# A nanobody against an actinomycete ketosteroid isomerase-like protein

## The starting design and how it sat

The starting design was a 124-residue nanobody (VHH) modelled against a ketosteroid isomerase-like protein from Actinomycetes. Its structures and all binding effects described here, however plausible, were computed rather than measured.

Starting design: EVQLLESGGGEVQPGGSLRLSCAASGFDFSDYLMSWYRQAPGKQREWVSTILTAGLTFYAESVKGRFTISRDNAKNTLYLQMSSLRAEDTAVYYCATTSSKYVGFRGSSDNDYWGQGTLVTVKP

Target: MNRATEALFERYHAAWVGHDPDAIAGMHSVGSVFHVHTGQEPAHGREAIRQSAAHVFELVPDLGFEPVSLRVGEDYWVAEWKMTGTTSAGVPVEIDLVDVVSVEDGLVAGKQSYVDGAAMRAAMGG

Structure prediction before any mutation:
């Protein structure tokens, strides 16, 4: 049973839906890494992770997630989403992504987000 | 033995409301996510809503804002409050869960356990 990891997933996702960068960063371990695989550099540590999340919320003020699938293990989860919203520039966001998340000591130790790069560039680069 | 039993279906006018229930037994209900699916005549079964163990909810876009999923762990019961019903909501509604760590929200094949369904008919 992976109830602790499931509970962390629920709190962590709620923080993203609530657009709360401080809560997000606080659920990451001190040495945690958040990497969106679009050619960007990884965010290392809580402050860089907080800033990265805050920037996403500035770009997509109505950011949301449509669930596709969820797999929760003892110390990881894999979640597929369709990321939704509208950029501040008025561009629709409809981006398939998968998060591969590792968990250590009740905190997110790493989050790797693999995304539709063409859709990401069209929405975020434009 | 896992058993799921839906109830609360019936006929309703457009704009009306119904509350569906799913009585669960044979497993530790509070440890498992629970889902509602529906199947209209001639169509594939489609995902409606899921509630996780700590209460996080997800909804299909077609029902968001009109349907509310909830659970009562003390009664081992899952609920779906349906409001603002439309003709396209006519379907057999199923509750479902899985013993695995994997849940597919768009496809029904990821669930291991299903109820027999309850029919909701929204009159034209």
């Amino acid at each position: 049973m992976n109830r602790a990891t499931e509970a962390l997933f629920e709190r962590y996702h709620a923080a993203w839906v609530g657009h709360d960068p401080d809560a997000i960063a606080g659920m990451h371990s001190v040495g945690s890494v958040f990497h969106v695989h679009t050619g960007q550099e990884p965010a290392h540590g809580r402050e860089a992770i907080r800033q990265s999340a805050a920037h996403v919320f500035e770009l997509v003020p109505d950011l949301g997630f449509e669930p596709v699938s969820l797999r929760v293990g003892e110390d990881y989860w894999v979640a597929e989403w369709k990321m939704t919203g509208t950029t501040s520039a008025g561009v629709p966001v409809e981006i398939d992504l998968v998060d591969v998340v590792s968990v250590e000591d009740g905190l997110v130790a790493g989050k790797q987000s693999y995304v539709d790069g063409a859709a990401m560039r069209a929405a975020m680069g434009g | 033995e896992v058993q799921l039993l839906e109830s609360g279906g019936g006929e309703v006018q457009p704009g009306g409301s119904l509350r569906l229930s799913c009585a669960a037994s044979g497993f530790d209900f509070s440890d498992y996510l629970m889902s509602w699916y529906r199947q209209a005549p001639g169509k594939q079964r489609e995902w409606v809503s899921t509630i996780l163990t700590a209460g996080l909810t997800f909804y299909a876009e077609s029902v968001k804002g009109r349907f509310t999923i909830s659970r009562d762990n003390a009664k081992n019961t899952l609920y779906l409050q349906m409001s603002s019903l439309r003709a396209e909501d006519t379907a057999v509604y199923y509750c479902a869960t899985t013993s695995s760590k994997y849940v597919g929200f768009r496809g029904s094949s990821d669930n291991d356990y299903w109820g027999q369904g309850t029919l909701v008919t929204v009159k034209p």

Numbering runs sequentially along each chain, not by an antibody scheme.

The binder's CDR2 lay against a target helix: the backbone of A54, G55 and L56 hydrogen-bonded to target E10, L52 rested on target F9 and E10, and F58 met target H13, P67 and W81. CDR3 followed a target strand, with K101, V103 and F105 pairing backbone to backbone with target V72, L70 and V68, respectively. In CDR1, D31 formed a salt bridge with target R3.

Each variant was built from, and compared with, the best design so far, called the parent.

## The helix and strand contacts

The F58->Q/R106->W form of the binder was predicted to grip the target far less tightly. In the parent, F58 lay against target H13, P67 and W81, while R106 touched target V68 near the like-charged K82. The variant could not be placed reliably. Replacing an aromatic ring with a polar amide may have cost packing, but the bulky tryptophan could also have been responsible.

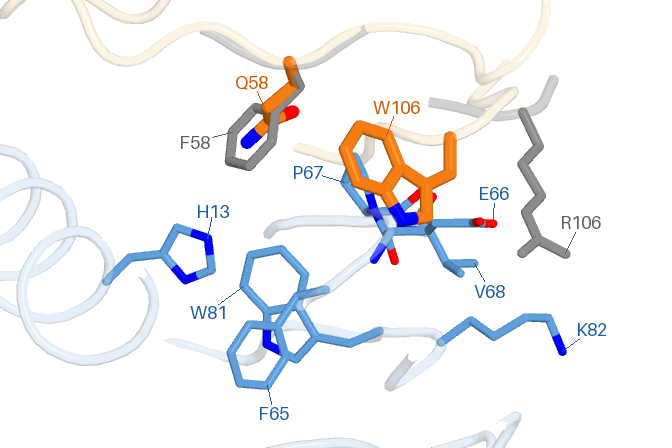
F58->Q/R106->W laid onto the parent's pose near target H13, P67, V68 and W81, with old side chains gray, new ones orange and target residues blue. Throughout, dashed lines are the polar contacts of just the one model drawn; some don't hold up in repeat predictions, and the text doesn't count them.

L56->Y/F105->Y yielded a binder expected to grip less firmly than the parent. L56 had contacted target E10 and H13, and F105 had covered target P67 through L70. No dependable pose emerged, so poor accommodation of either tyrosine remained a conjecture.

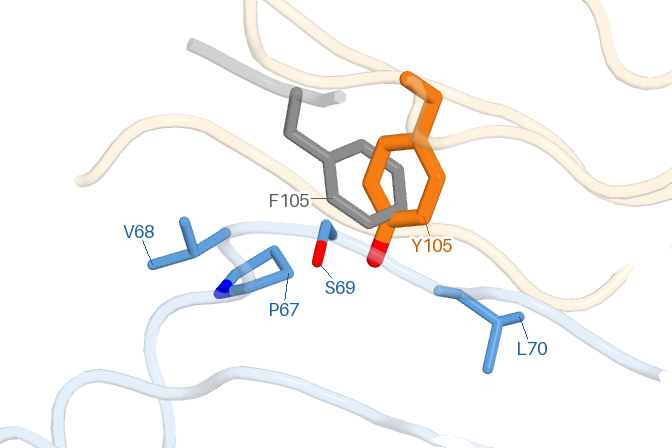
F105->Y beside target P67, V68, S69 and L70.

The L56->A variant's predicted engagement with the target remained about steady. Alanine lost contact with target H13 but kept its packing and backbone hydrogen bond to E10, while binder R106 gained a salt bridge with target E66. The leucine's bulk appeared dispensable, though the parent was retained.

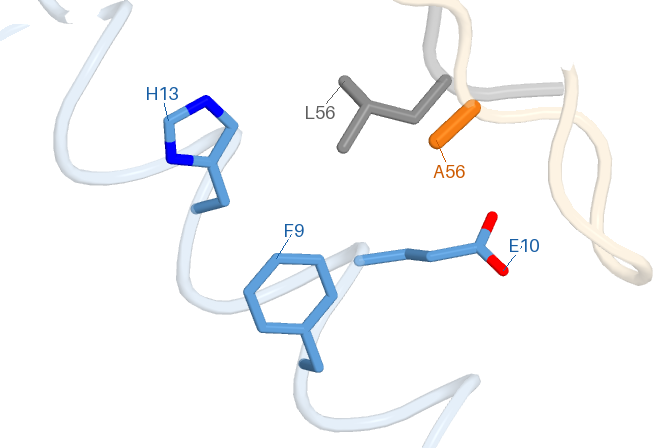
L56->A beside target F9, E10 and H13.

Next, L52->K/F105->E was examined, and modelled binding was greatly diminished. Charges replaced two hydrophobic side chains, one against target F9 and E10 and the other along target P67 to L70. Burying a charge is costly, which could explain the result, although there was no reliable pose to check.

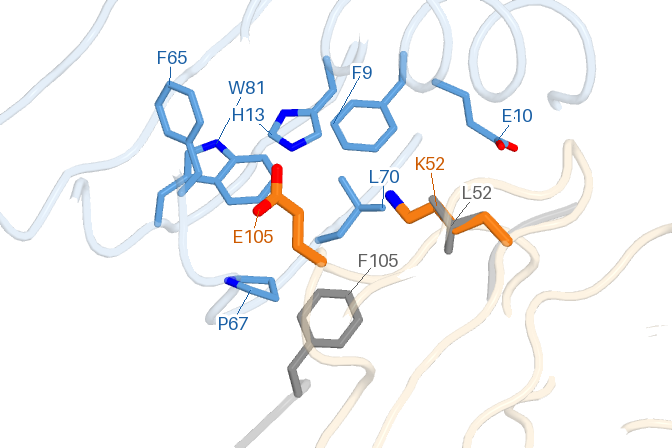
L52->K/F105->E laid onto the parent's pose near target F9, E10, P67 and L70.

Binding computed for Y102->W was essentially unaltered. This CDR3 tyrosine had touched target S69 and R71, whereas tryptophan touched only R71. The larger ring offered no evident benefit and was not kept.

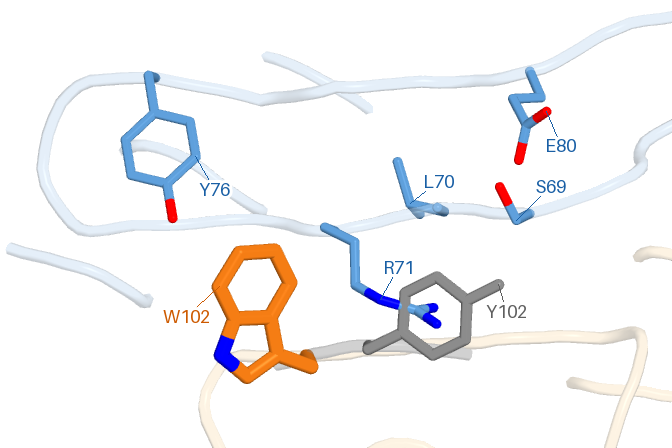
Y102->W beside target S69, L70 and R71.

When G104->D was assessed, the binder was predicted to outperform the parent. Both glycine and aspartate only grazed target V68 and S69, so contacts did not explain the gain. Replacing a flexible glycine may have steadied CDR3. This variant became the parent.

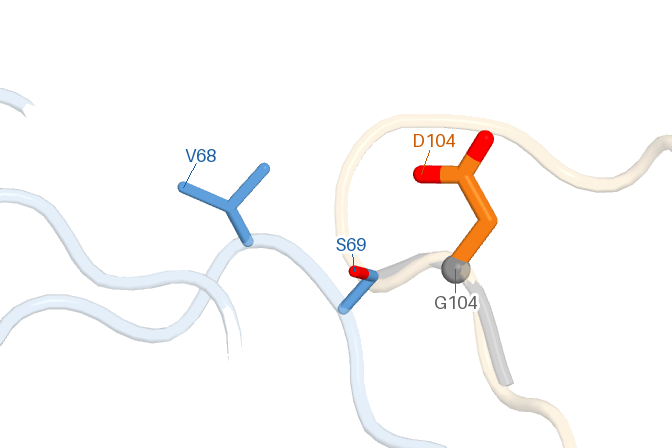
G104->D beside target V68 and S69.

The A54->G/L56->A form was predicted to grip about as tightly as its parent, and was set aside. Both CDR2 positions kept their backbone hydrogen bonds to target E10, while position 56 again lost target H13. Bonds made by the main chain can survive side-chain trimming, which probably explained the tolerance.

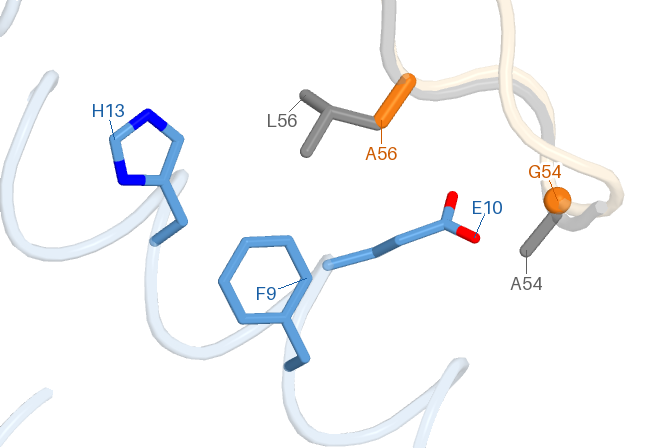
A54->G/L56->A beside target F9, E10 and H13.

L56->A/K101->G yielded a binder expected to hold on about as firmly as the parent. Alanine behaved as before. Glycine gave up the salt bridge that K101 made with target E6 in this parent, but preserved the backbone pairing with target V72, suggesting that the charge contributed little. The parent stayed.

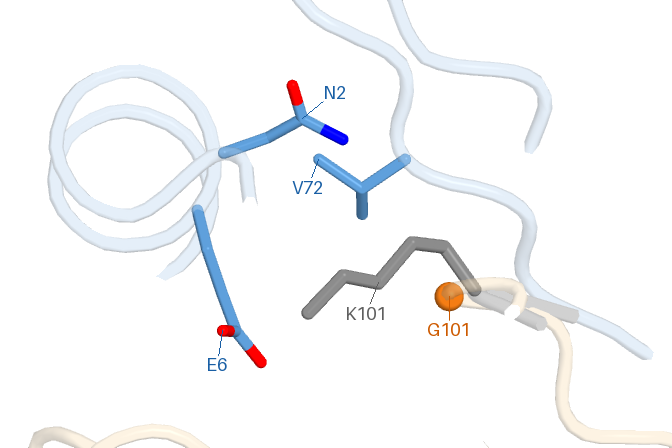
K101->G near target N2, E6 and V72.

The G55->K/F105->Y variant's modelled engagement faded sharply. The pose shifted: position 55 lost its backbone bond to target E10, and Y105 touched only target L70, no longer pairing with V68. Binder D31 also lost its salt bridge to target R3, and new contacts, including a hydrogen bond from binder T53 to target E10, did not compensate. Either the lost glycine flexibility or the added hydroxyl could have displaced the loops.

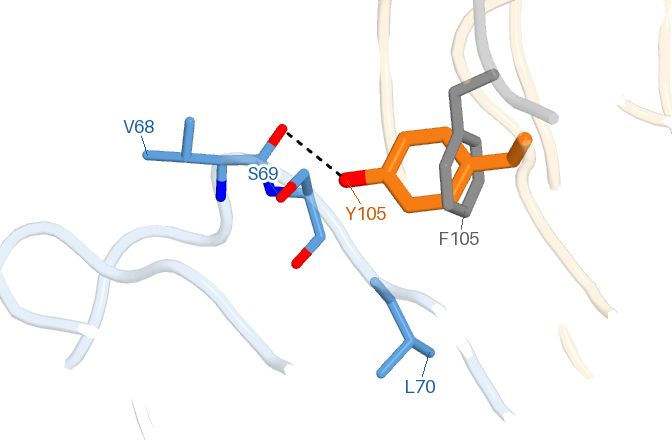
F105->Y near target V68, S69 and L70, with the parent laid onto the new pose.

Much weaker binding was computed for F58->Y/F105->L. The parent's F58 sat among target F9, H13, P67 and W81, and its F105 lay along the strand. Although both changes were conservative, the variant had no trustworthy pose, hinting that at least one site depended on phenylalanine's particular shape.

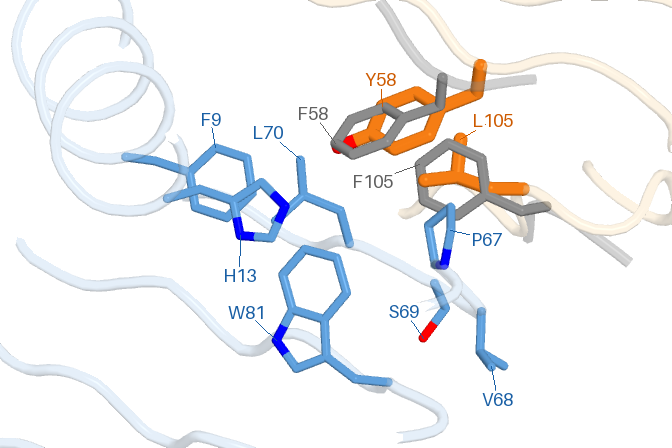
F58->Y/F105->L among target F9, H13, P67 to L70 and W81.

## The three loops and their surroundings

On assessment, L33->A/N111->V was predicted to outperform the parent. Neither position, in CDR1 and CDR3 respectively, made lasting contact with the target before or after, and binder F105 lost its contact with target L70. The contacts therefore left the gain unexplained, though an effect on loop conformation was possible. Both changes were carried forward.

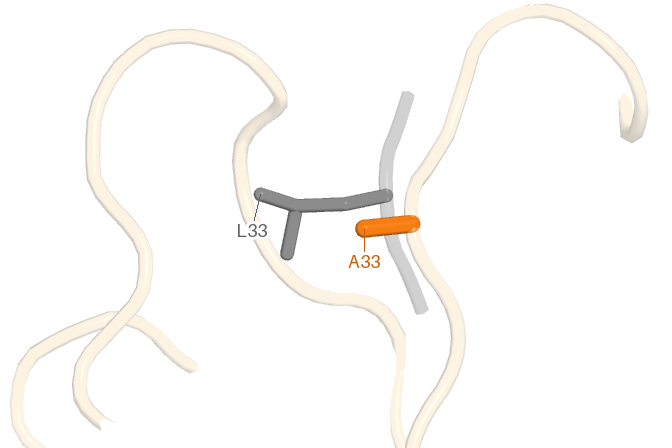
L33->A, with no target residue near enough to draw.

The L56->W/F58->R form was expected to grip far less tightly. It put a large ring where leucine had met target E10 and H13, and a charge where phenylalanine had met target H13, P67 and W81. No reliable pose resulted. Arginine seemed ill suited to that largely nonpolar patch, but its effect was not isolated.

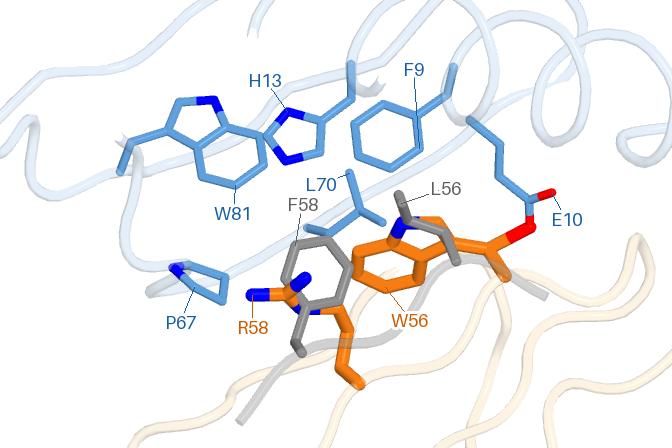
L56->W/F58->R near target E10, H13, P67 and W81.

D31->W/R106->Y yielded a binder predicted to grip less firmly than the parent. W31 rested against target R3 but could not reproduce the aspartate's salt bridge. Y106 merely brushed target E66, P67 and V68, where arginine had packed against V68. Either loss could have mattered.

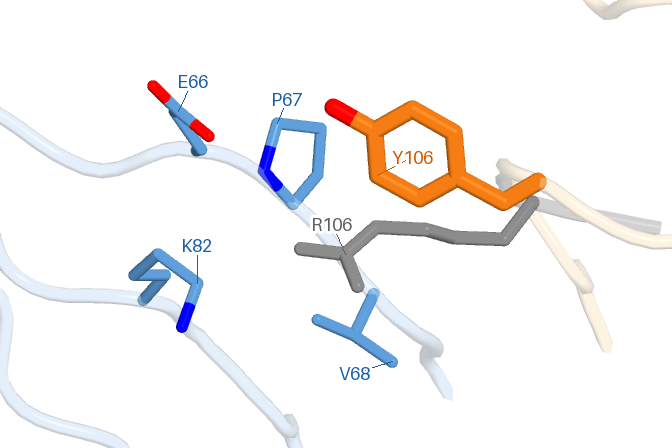
R106->Y near target E66, P67, V68 and K82.

The L52->V/F105->W variant's predicted engagement fell steeply. Valine shortened the side chain that had reached target F9 and E10, while tryptophan enlarged the one on target P67, V68 and S69. A gap at one site or crowding at the other was plausible, but the pose was too uncertain to tell.

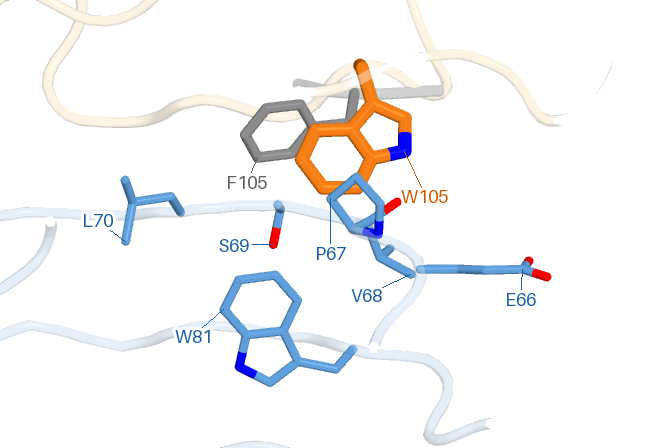
F105->W laid onto the parent's pose near target E66 to L70 and W81.

K101->G/V103->I was examined next, and it enhanced modelled binding. Both CDR3 positions kept their backbone pairing, with target V72 and L70 respectively, and the longer isoleucine added packing against L70. That hydrophobic contact was a reasonable explanation, although V103->I was never tried alone. The pair was carried forward into the new parent.

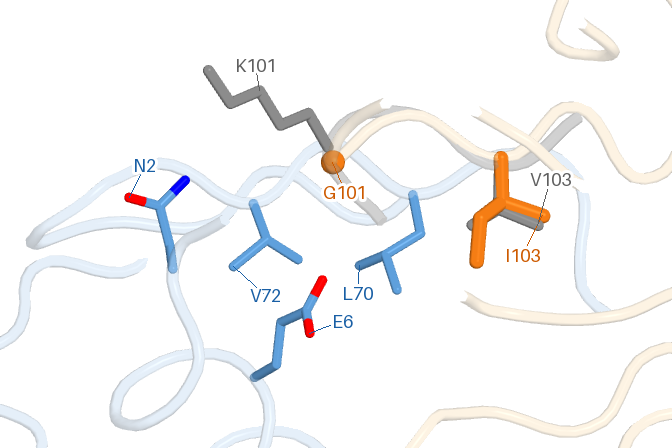
K101->G/V103->I near target E6, L70 and V72.

## CDR2 along the helix

For L56->A on this parent, computed binding was practically unaltered. The contact with target H13 disappeared and those with target E10 persisted, again suggesting that the backbone mattered more than the leucine's reach. The change was not adopted.

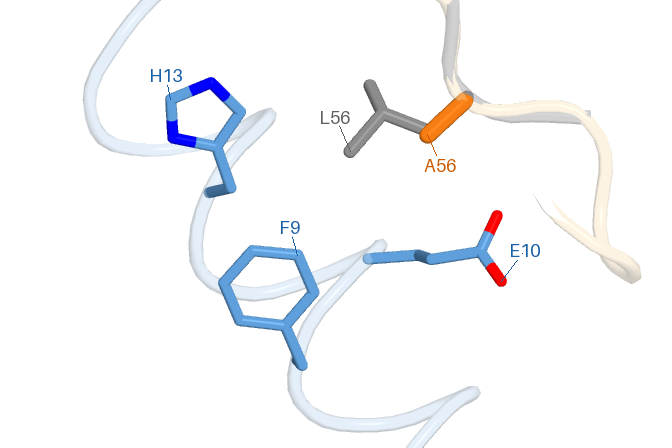
L56->A near target F9, E10 and H13.

Assessed on the same parent, A54->H was predicted to perform much like it. Histidine kept the backbone bond to target E10, added another hydrogen bond to it, and lay against target A7 and E10. The cost of removing water from these polar groups may have offset the extra contacts. Alanine was retained.

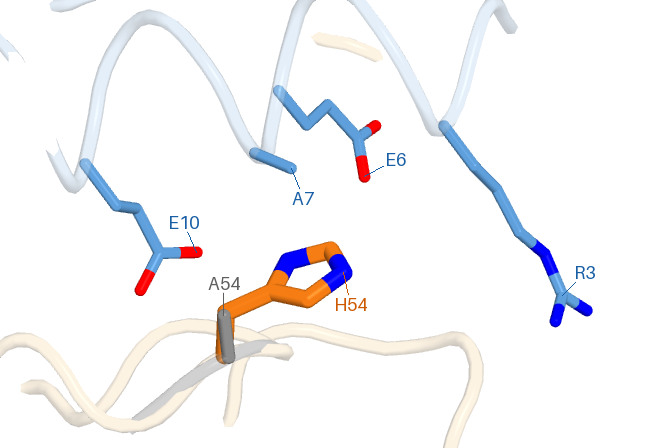
A54->H beside target R3, E6, A7 and E10.

## The whole interface

The best design carried L33->A/K101->G/V103->I/G104->D/N111->V. It was predicted to bind far better than the starting design, with a confidently modelled interface.

Final design: EVQLLESGGGEVQPGGSLRLSCAASGFDFSDYAMSWYRQAPGKQREWVSTILTAGLTFYAESVKGRFTISRDNAKNTLYLQMSSLRAEDTAVYYCATTSSGYIDFRGSSDVDYWGQGTLVTVKP

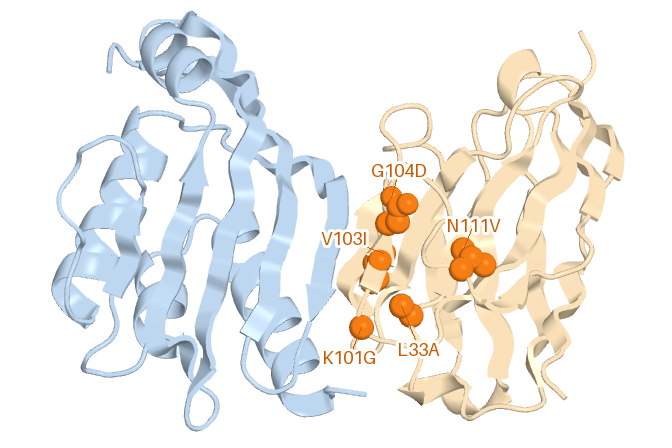
The final complex, with the target pale blue, the binder pale orange and side chains that differ from the start as orange spheres.

The predictions favored a binder that held both the helix and the strand through its backbone, with positions 54 to 56 bonded to target E10, and 101, 103 and 105 paired with target V72, L70 and V68. Side chains were more negotiable at several positions: 54 tolerated glycine or histidine, 56 alanine, 101 glycine and 102 tryptophan.

For packing, they favored phenylalanine at binder 58, against target F9, H13, P67 and W81, and at 105, along target P67 to S69. Every variant that replaced either ring fared worse, although each carried a second change. With the same caveat, they favored keeping binder L52, G55, R106 and the acidic D31 opposite target R3, and avoiding large aromatics at 56 or charges at 52, 58 and 105.

The predicted gains came from around this core: aspartate at binder 104, isoleucine at 103 together with glycine at 101, and alanine at 33 together with valine at 111.